Our target is S-adenosylmethionine decarboxylase from Bacteroidota, an enzyme of polyamine synthesis. The site consists mainly of a helix, the loop that follows it, and a strand.

The target sequence is: MEHITPQHKSVTAHIYSLRLWIKTIEPEYLKETFDKLLSSTEFHVLNFSEYFFPVQGYTAIWLLAESHLAIHTFPQNGWCYIELSGCNKDKTNLFREQVGLMDFEIKWETPEMTESSPGDS

The binder is a nanobody, which starts as: EVQLVESGGGLVQPGRSLTLSCAASGFTISNVVLGWYRQAPGKQRELVAAIGPESTLYADSVKGRFTISRDNAKNSIYLQMNSLRPEDTALYYCAAKLEEGTFSIFYWGQGTQVTVSS

In silico complex, binder last:
């Protein structure tokens, strides 16, 4: 493994991730909510896919220019799991702040967003 | 004890302005996300404006007309509402999002009524 000097730091990929649960499961509300949130935080949506399970819940993914947003509902307990990743720290932080203000219960898996890179040590 | 106390609501004519205030006690607001929400009769509560340590957010319906601000010295947030319209009529709530363990806990004020009517 090689150490990258400070002037090569800009070639190192950085991923910022959020994982959380929200206490709401209605698919149309979720799609509308996250469409608006991605737009207002300026994530660029390239594609969207979704699937409805009659009993087990709703799954959706937004393919973003920078990575993805995925959601999964669990009707049996009333929670929706959310996973966001992206390469832009400010957009990811803004997403976290904005979802935190929404009127539903939240359980944070990542109390702060996490940063990941393939750096050394 | 955490408390949020809204003030400044009232009856105003369309096109006029109003300033809402929210005084916080029991915590320091400087690193807390706070916001203004509103609920019209028969509608769900909606976000109006939010302010975090480094950012603000506005609902599209109020952009350019409303301004949220924070005064850390007075431990308060404000909502300046200009060019008011009848559709802005609602009960306006102040809210703070406090982190307790892995959960975010909403603390809500009791609300202040804004009525825009001729």
């Amino acid at each position: 493994m090689e150490h990258i000097t400070p002037q090569h730091k800009s070639v190192t990929a950085h991923i910022y991730s959020l994982r959380l649960w929200i206490k709401t499961i209605e698919p149309e509300y979720l799609k509308e909510t996250f469409d608006k949130l991605l737009s207002s935080t300026e994530f660029h949506v390239l594609n969207f896919s979704e699937y409805f399970f009659p009993v087990q819940g709703y799954t959706a993914i937004w393919l973003l220019a920078e990575s993805h947003l995925a959601i999964h509902t669990f009707p049996q307990n009333g929670w929706c799991y959310i996973e966001l990743s992206g390469c832009n720290k400010d957009k990811t932080n803004l997403f976290r702040e904005q979802v935190g203000l929404m009127d539903f219960e939240i359980k944070w898996e990542t109390p702060e967003m996490t940063e990941s890179s393939p750096g050394d040590s | 004890e955490v408390q949020l106390v809204e003030s400044g609501g009232g009856l105003v004519q369309p096109g006029r302005s109003l300033t809402l205030s929210c005084a916080a006690s029991g915590f320091t607001i400087s690193n807390v996300v706070l916001g203004w929400y509103r609920q019209a009769p028969g509608k769900q509560r909606e976000l109006v404006a939010a302010i975090g340590p480094e950012s603000t957010l506005y609902a599209d319906s109020v952009k350019g007309r409303f301004t949220i601000s924070r005064d850390n010295a007075k431990n308060s947030i404000y909502l300046q509402m200009n060019s008011l319209r009848p559709e802005d009529t609602a009960l306006y709530y102040c809210a703070a999002k406090l982190e307790e363990g892995t959960f975010s806990i909403f603390y809500w004020g009791q609300g202040t009524q804004v009525t825009v009517s001729s």

Numbering runs sequentially along each chain and follows no antibody scheme. Every structure and binding change here is computed, and none is measured in the lab.

Our first candidate is Glu99Asp, in the binder's CDR3 loop, where the glutamate only grazes target Arg96 and Trp108. Predicted affinity is essentially unchanged, so Glu99 stays. The shorter aspartate makes no lasting contact, but there is probably little to lose.

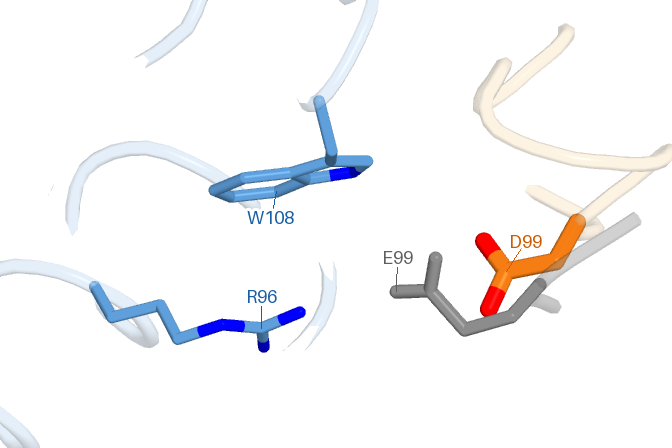
Glu99Asp beside target Arg96 and Trp108, with the old side chain gray, the new one orange and target residues blue. Here and below, any dashes link polar atoms that lie close in one sampled model; the text goes by what most predictions agree on, which may be fewer bonds.

Next comes Phe103Leu, replacing a CDR3 ring that rests against target Lys107. The two designs are about level by the score, and Phe103 remains. Leucine also lies against Lys107, so a smaller nonpolar group seems to suffice.

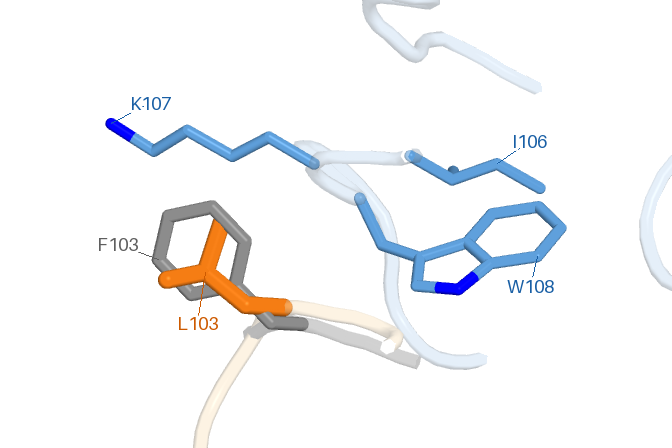
Phe103Leu with target Ile106, Lys107 and Trp108.

Now Phe103Leu is joined by Leu57Tyr in CDR2 and Phe106Leu in CDR3. Binder Leu57 touches target Gln98, and Phe106 covers target Met102 and Asp103. The result is a predicted loss. This candidate cannot be placed reliably on the target; since Phe103Leu is tolerated alone, suspicion falls on the other replacements or the combination.

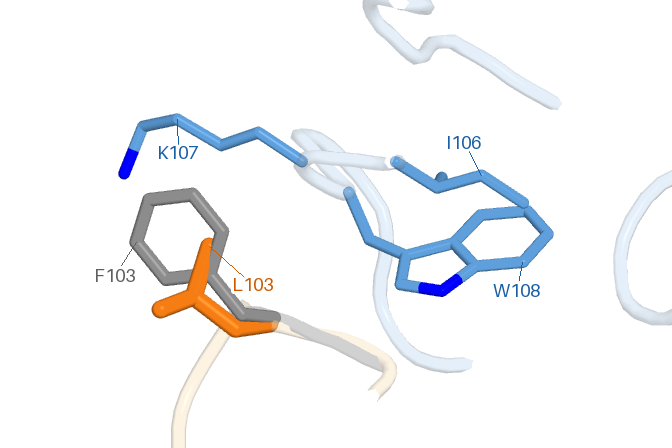
Phe103Leu, one of three replacements, near target Ile106, Lys107 and Trp108.

Thr102Gly alters a CDR3 residue whose backbone hydrogen-bonds to that of target Trp108. Predicted affinity is higher, making this the best design so far. Glycine keeps the same bond, so that contact doesn't explain the gain. Its flexibility may let the loop settle more easily against the target strand.

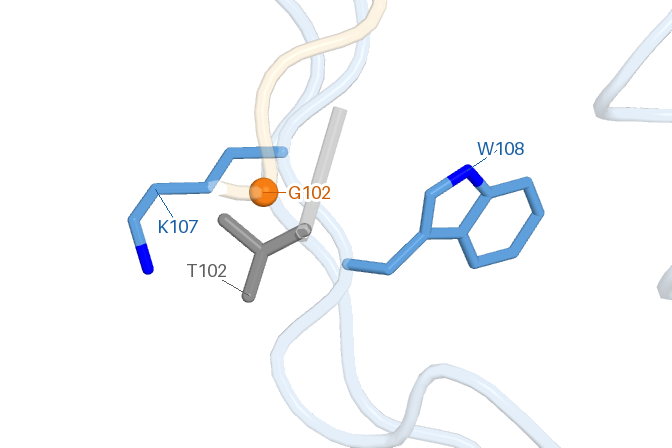
Thr102Gly beside target Lys107 and Trp108.

On that background come Gly52Ala, Ser55Asp and Phe106Tyr. In CDR2, Gly52 brushes target Leu101, and Ser55 brushes target Glu97, Gln98 and Leu101; binder Phe106 now lies along target Asp103, Phe104 and Glu105. We get a large predicted loss, with no dependable placement. An aspartate near Glu97 could be repelled, though that replacement is not isolated.

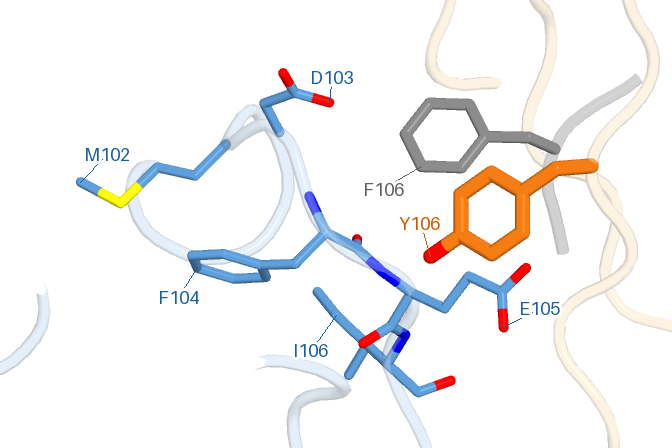
Phe106Tyr, overlaid on the earlier design's pose, with target Met102 through Ile106.

Phe103Trp enlarges the ring that now touches target Trp79 as well as Lys107. The prediction hardly moves, and phenylalanine stays. Tryptophan meets the same partners, so the extra bulk apparently adds nothing.

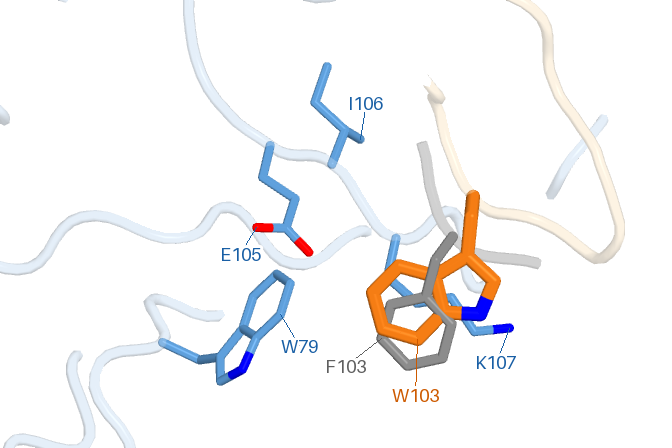
Phe103Trp with target Trp79 and Lys107.

The next candidate combines Leu57Tyr, Gly102His and Phe103Glu. Binder Leu57 now sits against target Leu101 and Met102, Gly102 pairs with target Trp108, and Phe103 contacts target Trp79 and Lys107. It is expected to be a much weaker binder. Its position is too uncertain to read contacts from, but it may suffer from giving up both a flexible residue and a nonpolar contact.

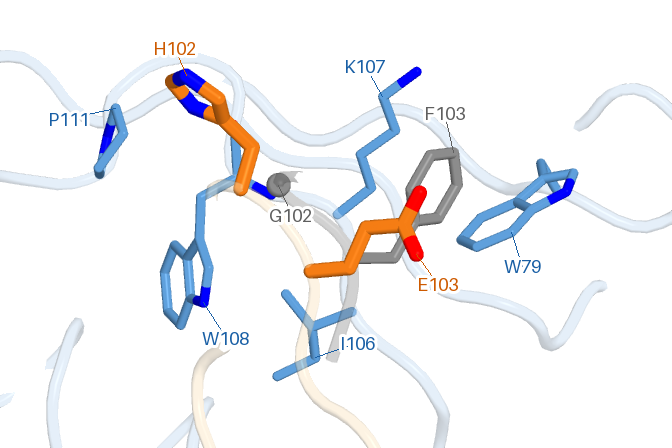
Gly102His and Phe103Glu near target Trp79, Lys107 and Trp108.

Consider Thr56Leu, Leu57Tyr and Phe106Tyr together. Binder Thr56 lightly touches target Gln98 and Leu101, Leu57 meets target Leu101 and Met102, and Phe106 lies along the target loop. This candidate is inferior by the score. Leu56 stays peripheral, Tyr57 keeps Leu101 but loses Met102, and Tyr106 hydrogen-bonds to target Asp103 and the backbone of Met102 and Phe104. Poorer CDR2 packing may outweigh those new bonds.

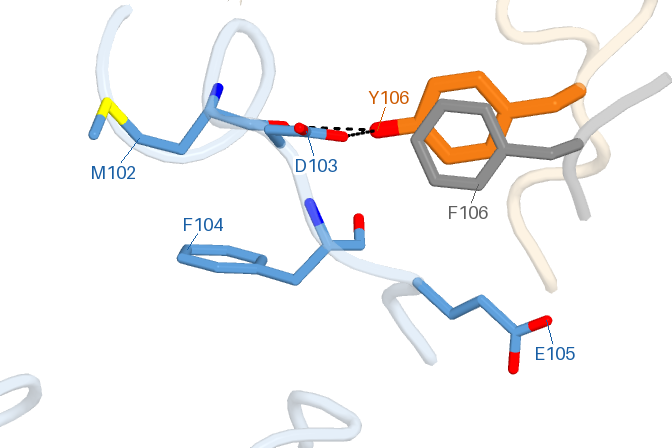
Phe106Tyr beside target Met102, Asp103, Phe104 and Glu105.

Phe103Glu alone puts a charge where the ring meets target Trp79 and Lys107. Predicted affinity is lower. Glutamate leaves both partners and merely skims target Ile106, forming no salt bridge to the lysine. With leucine and tryptophan both tolerated, the likely attraction here is nonpolar packing against the lysine's hydrocarbon stem.

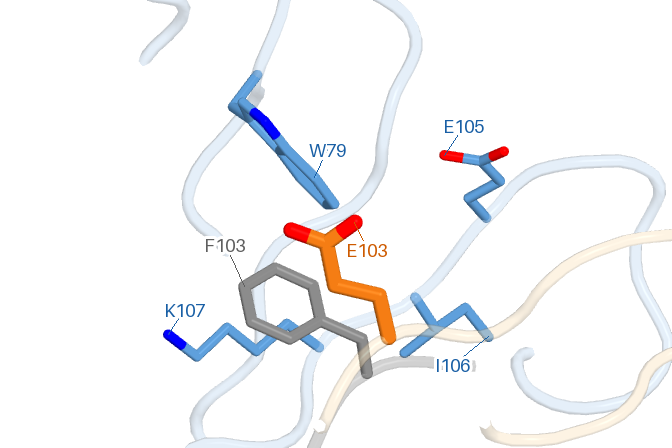
Phe103Glu with target Trp79, Ile106 and Lys107.

Phe106Tyr alone adds a hydroxyl to the ring lying on target Asp103, Phe104 and Glu105. This brings a predicted gain, and it joins Gly102 in the best design so far. Tyrosine hydrogen-bonds to Asp103, plausibly a better match for this acidic loop. The earlier losses that included it therefore probably arise from the accompanying replacements.

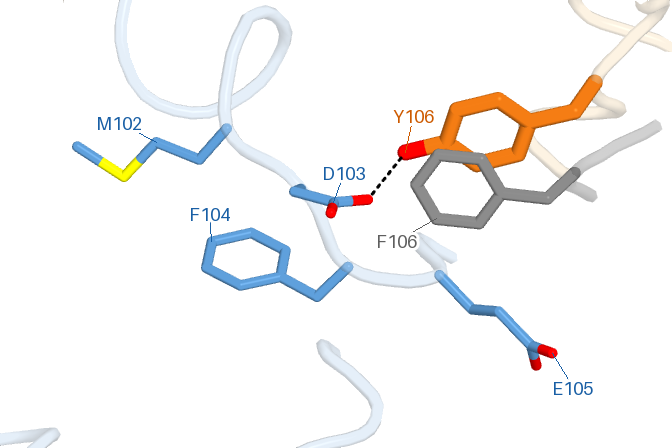
Phe106Tyr against the target loop from Met102 to Glu105.

Then we have Glu54Ser, Leu98Phe and Ile105Lys. The backbone of Glu54, in CDR2, hydrogen-bonds to target Glu97, while the two CDR3 residues have no stable contact. The candidate is superior by the score, and all three replacements carry forward. Ser54 keeps the backbone bond and adds a side-chain bond to Glu97. Phe98 and Lys105 stay off the target, although binder Ser104 gains packing against target Ile106 and a hydrogen bond to its backbone. Removing a negative charge beside Glu97 may help, but we cannot divide the credit.

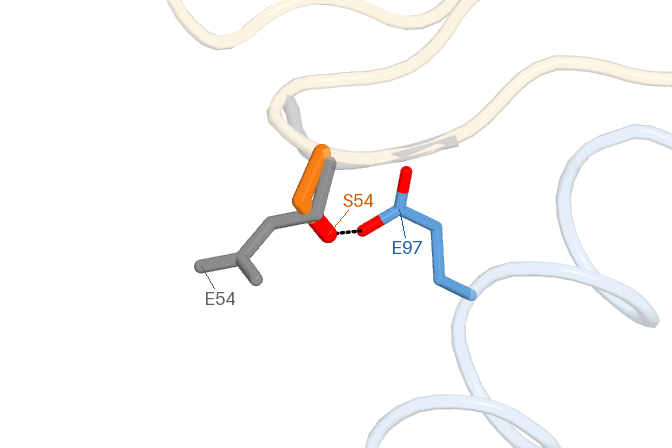
Glu54Ser beside target Glu97.

Ser54Thr, Ser55Arg and Lys97Gln arrive together. Both serines hydrogen-bond to target Glu97, and Ser55 also to Gln98. Lys97, in CDR3, bonds to the backbone of target Gly100, Met102 and Phe104 and leans on Ile106. Predicted affinity is far lower, and no trustworthy arrangement emerges. Lysine's charged tip suits backbone carbonyls at a helix end, a role glutamine may fill poorly, and arginine may crowd the helix.

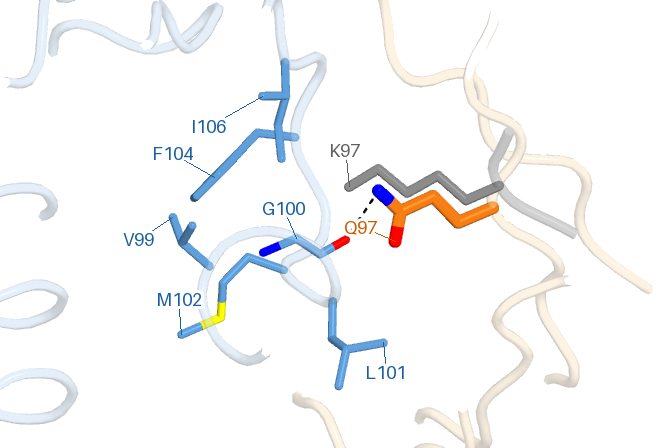
Lys97Gln with target Gly100, Met102, Phe104 and Ile106.

Phe103Leu returns on the best design so far, where the ring still contacts target Lys107. There is no clear predicted change, so Phe103 is retained. Leucine preserves the contact, again suggesting that aromaticity is optional.

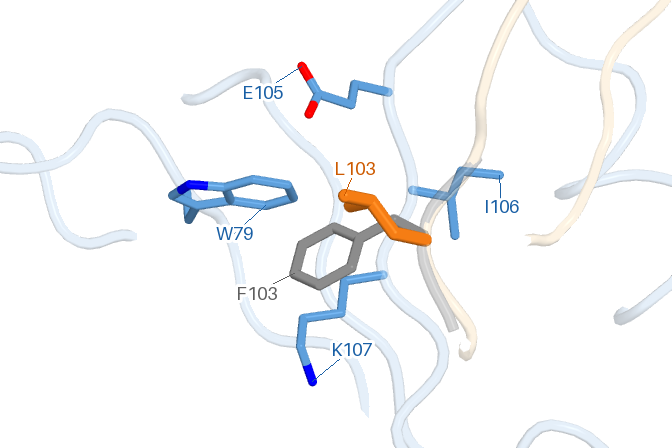
Phe103Leu near target Trp79 and Lys107.

Glu99Lys reverses a charge that by now forms a salt bridge with target Arg96, on a side chain resting against target Trp108. By the score it is roughly a tie, and Glu99 stays. Lysine brings a like charge near Arg96, but keeps the Trp108 contact and hydrogen-bonds to the backbone of target Pro111. These effects may cancel, or the salt bridge may be worth little.

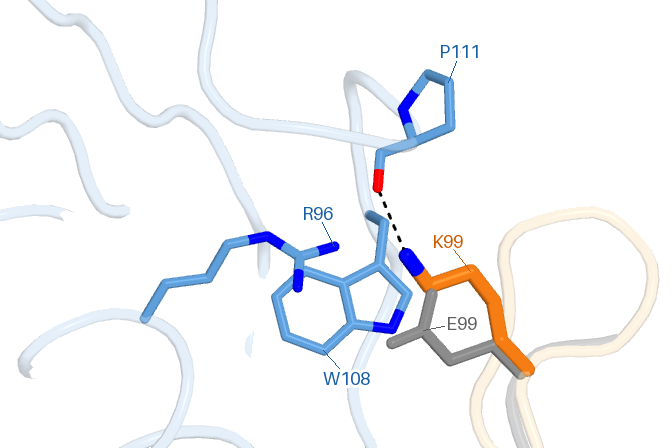
Glu99Lys with target Arg96, Trp108 and Pro111.

Another candidate carries Pro53Tyr, Lys97Ile and Gly102Tyr. Pro53, in CDR2, rests on target Glu97, Lys97 holds the target backbone at the helix end, and Gly102 pairs with target Trp108. The predicted loss is large. The binder shifts: Tyr53 meets target Ser40 and Glu42, Ile97 meets target Asn88 and Lys91, and Tyr102 grazes target Cys87. Framework contacts with target Asp103 disappear. Isoleucine cannot supply lysine's hydrogen bonds, which may help release the binder, though either tyrosine could contribute.

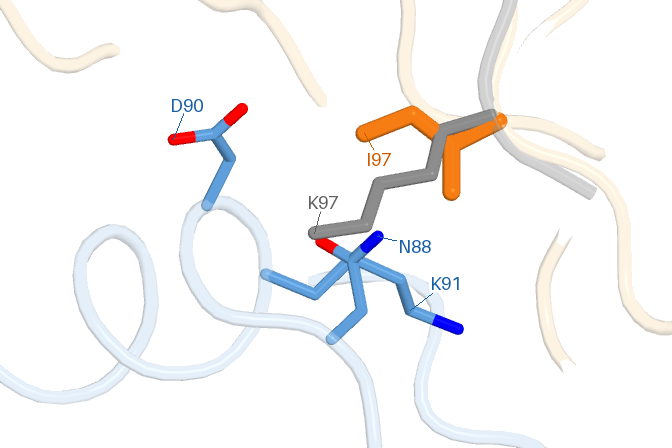
Lys97Ile near target Asn88, Asp90 and Lys91, with the old binder overlaid on the new pose.

Now take Pro53Lys, Ser55Ile and Gly102Val. The proline touches target Glu97, the serine bonds to Glu97 and Gln98, and the glycine to Trp108. This is expected to be a weaker binder. Backbone bonds survive at all three positions, Ile55 spreads over target Leu94, Glu97, Gln98 and Leu101, and Val102 touches target Lys107. However, the serine's side-chain bonds vanish, as does binder Thr56's bond to Gln98. Added packing apparently fails to repay the lost polar contacts or flexibility.

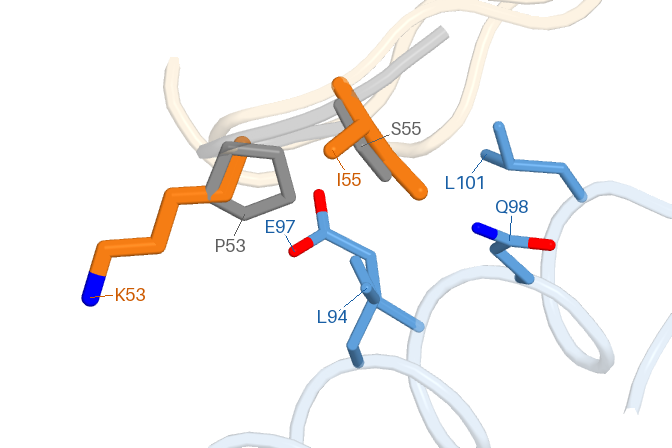
Ser55Ile and Pro53Lys with target Leu94, Glu97, Gln98 and Leu101.

Ser55Gly removes only the side chain that bonds to target Glu97 and Gln98. It is far inferior by the score. Glycine just brushes target Leu101, while binder Pro53 loses its packing and Ser54 its backbone bond to Glu97. The serine seems to hold this whole CDR2 turn against the helix.

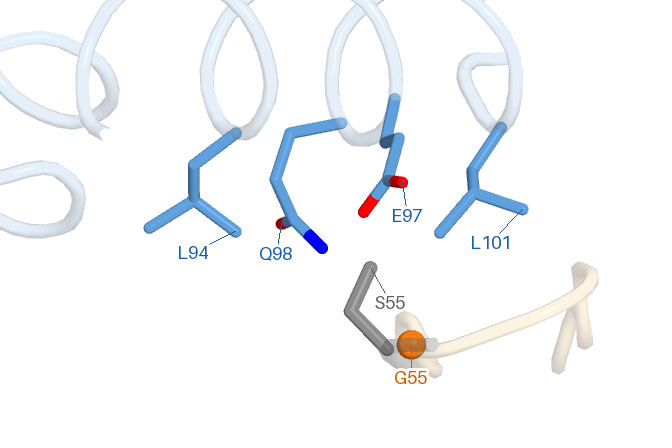
Ser55Gly beside target Glu97, Gln98 and Leu101.

The best design overall thus carries Glu54Ser, Leu98Phe, Thr102Gly, Ile105Lys and Phe106Tyr. Its predicted affinity is far higher than that of the starting design, and its interface is modelled with confidence.

Its sequence is: EVQLVESGGGLVQPGRSLTLSCAASGFTISNVVLGWYRQAPGKQRELVAAIGPSSTLYADSVKGRFTISRDNAKNSIYLQMNSLRPEDTALYYCAAKFEEGGFSKYYWGQGTQVTVSS

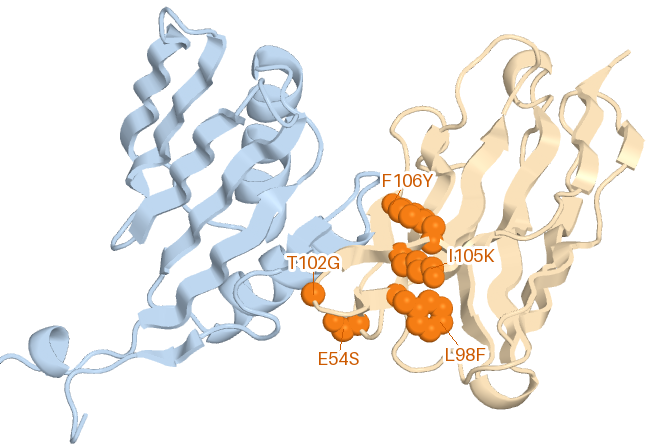
The final complex, with the target pale blue, the binder pale orange and side chains that differ from the start as orange spheres.

So what does this target want? At its helix, the predictions favor small hydrogen-bonding residues facing Glu97 and Gln98: most clearly binder Ser55, and probably Ser54. Binder Val33, Ala50 and Leu57 give target Leu101 a nonpolar seat, and Lys97 engages the target backbone at the helix end, though it is never replaced alone. From the framework, Tyr37 and Leu47 meet target Asp103, and Asp60 pairs with target Lys36.

Along the target strand, the predictions favor backbone pairing through binder Gly102 and Ser104, with a nonpolar side chain at 103. Binder position 99 is tolerant. Tyrosine is preferred at binder position 106, although its bond to Asp103 is not among the final design's main contacts. The predictions argue against glycine at binder position 55 and glutamate at 103. Less certainly, because those replacements come only in groups, they also discourage bulky or charged residues at 55, tyrosine at 57, larger residues at 102, and giving up Lys97.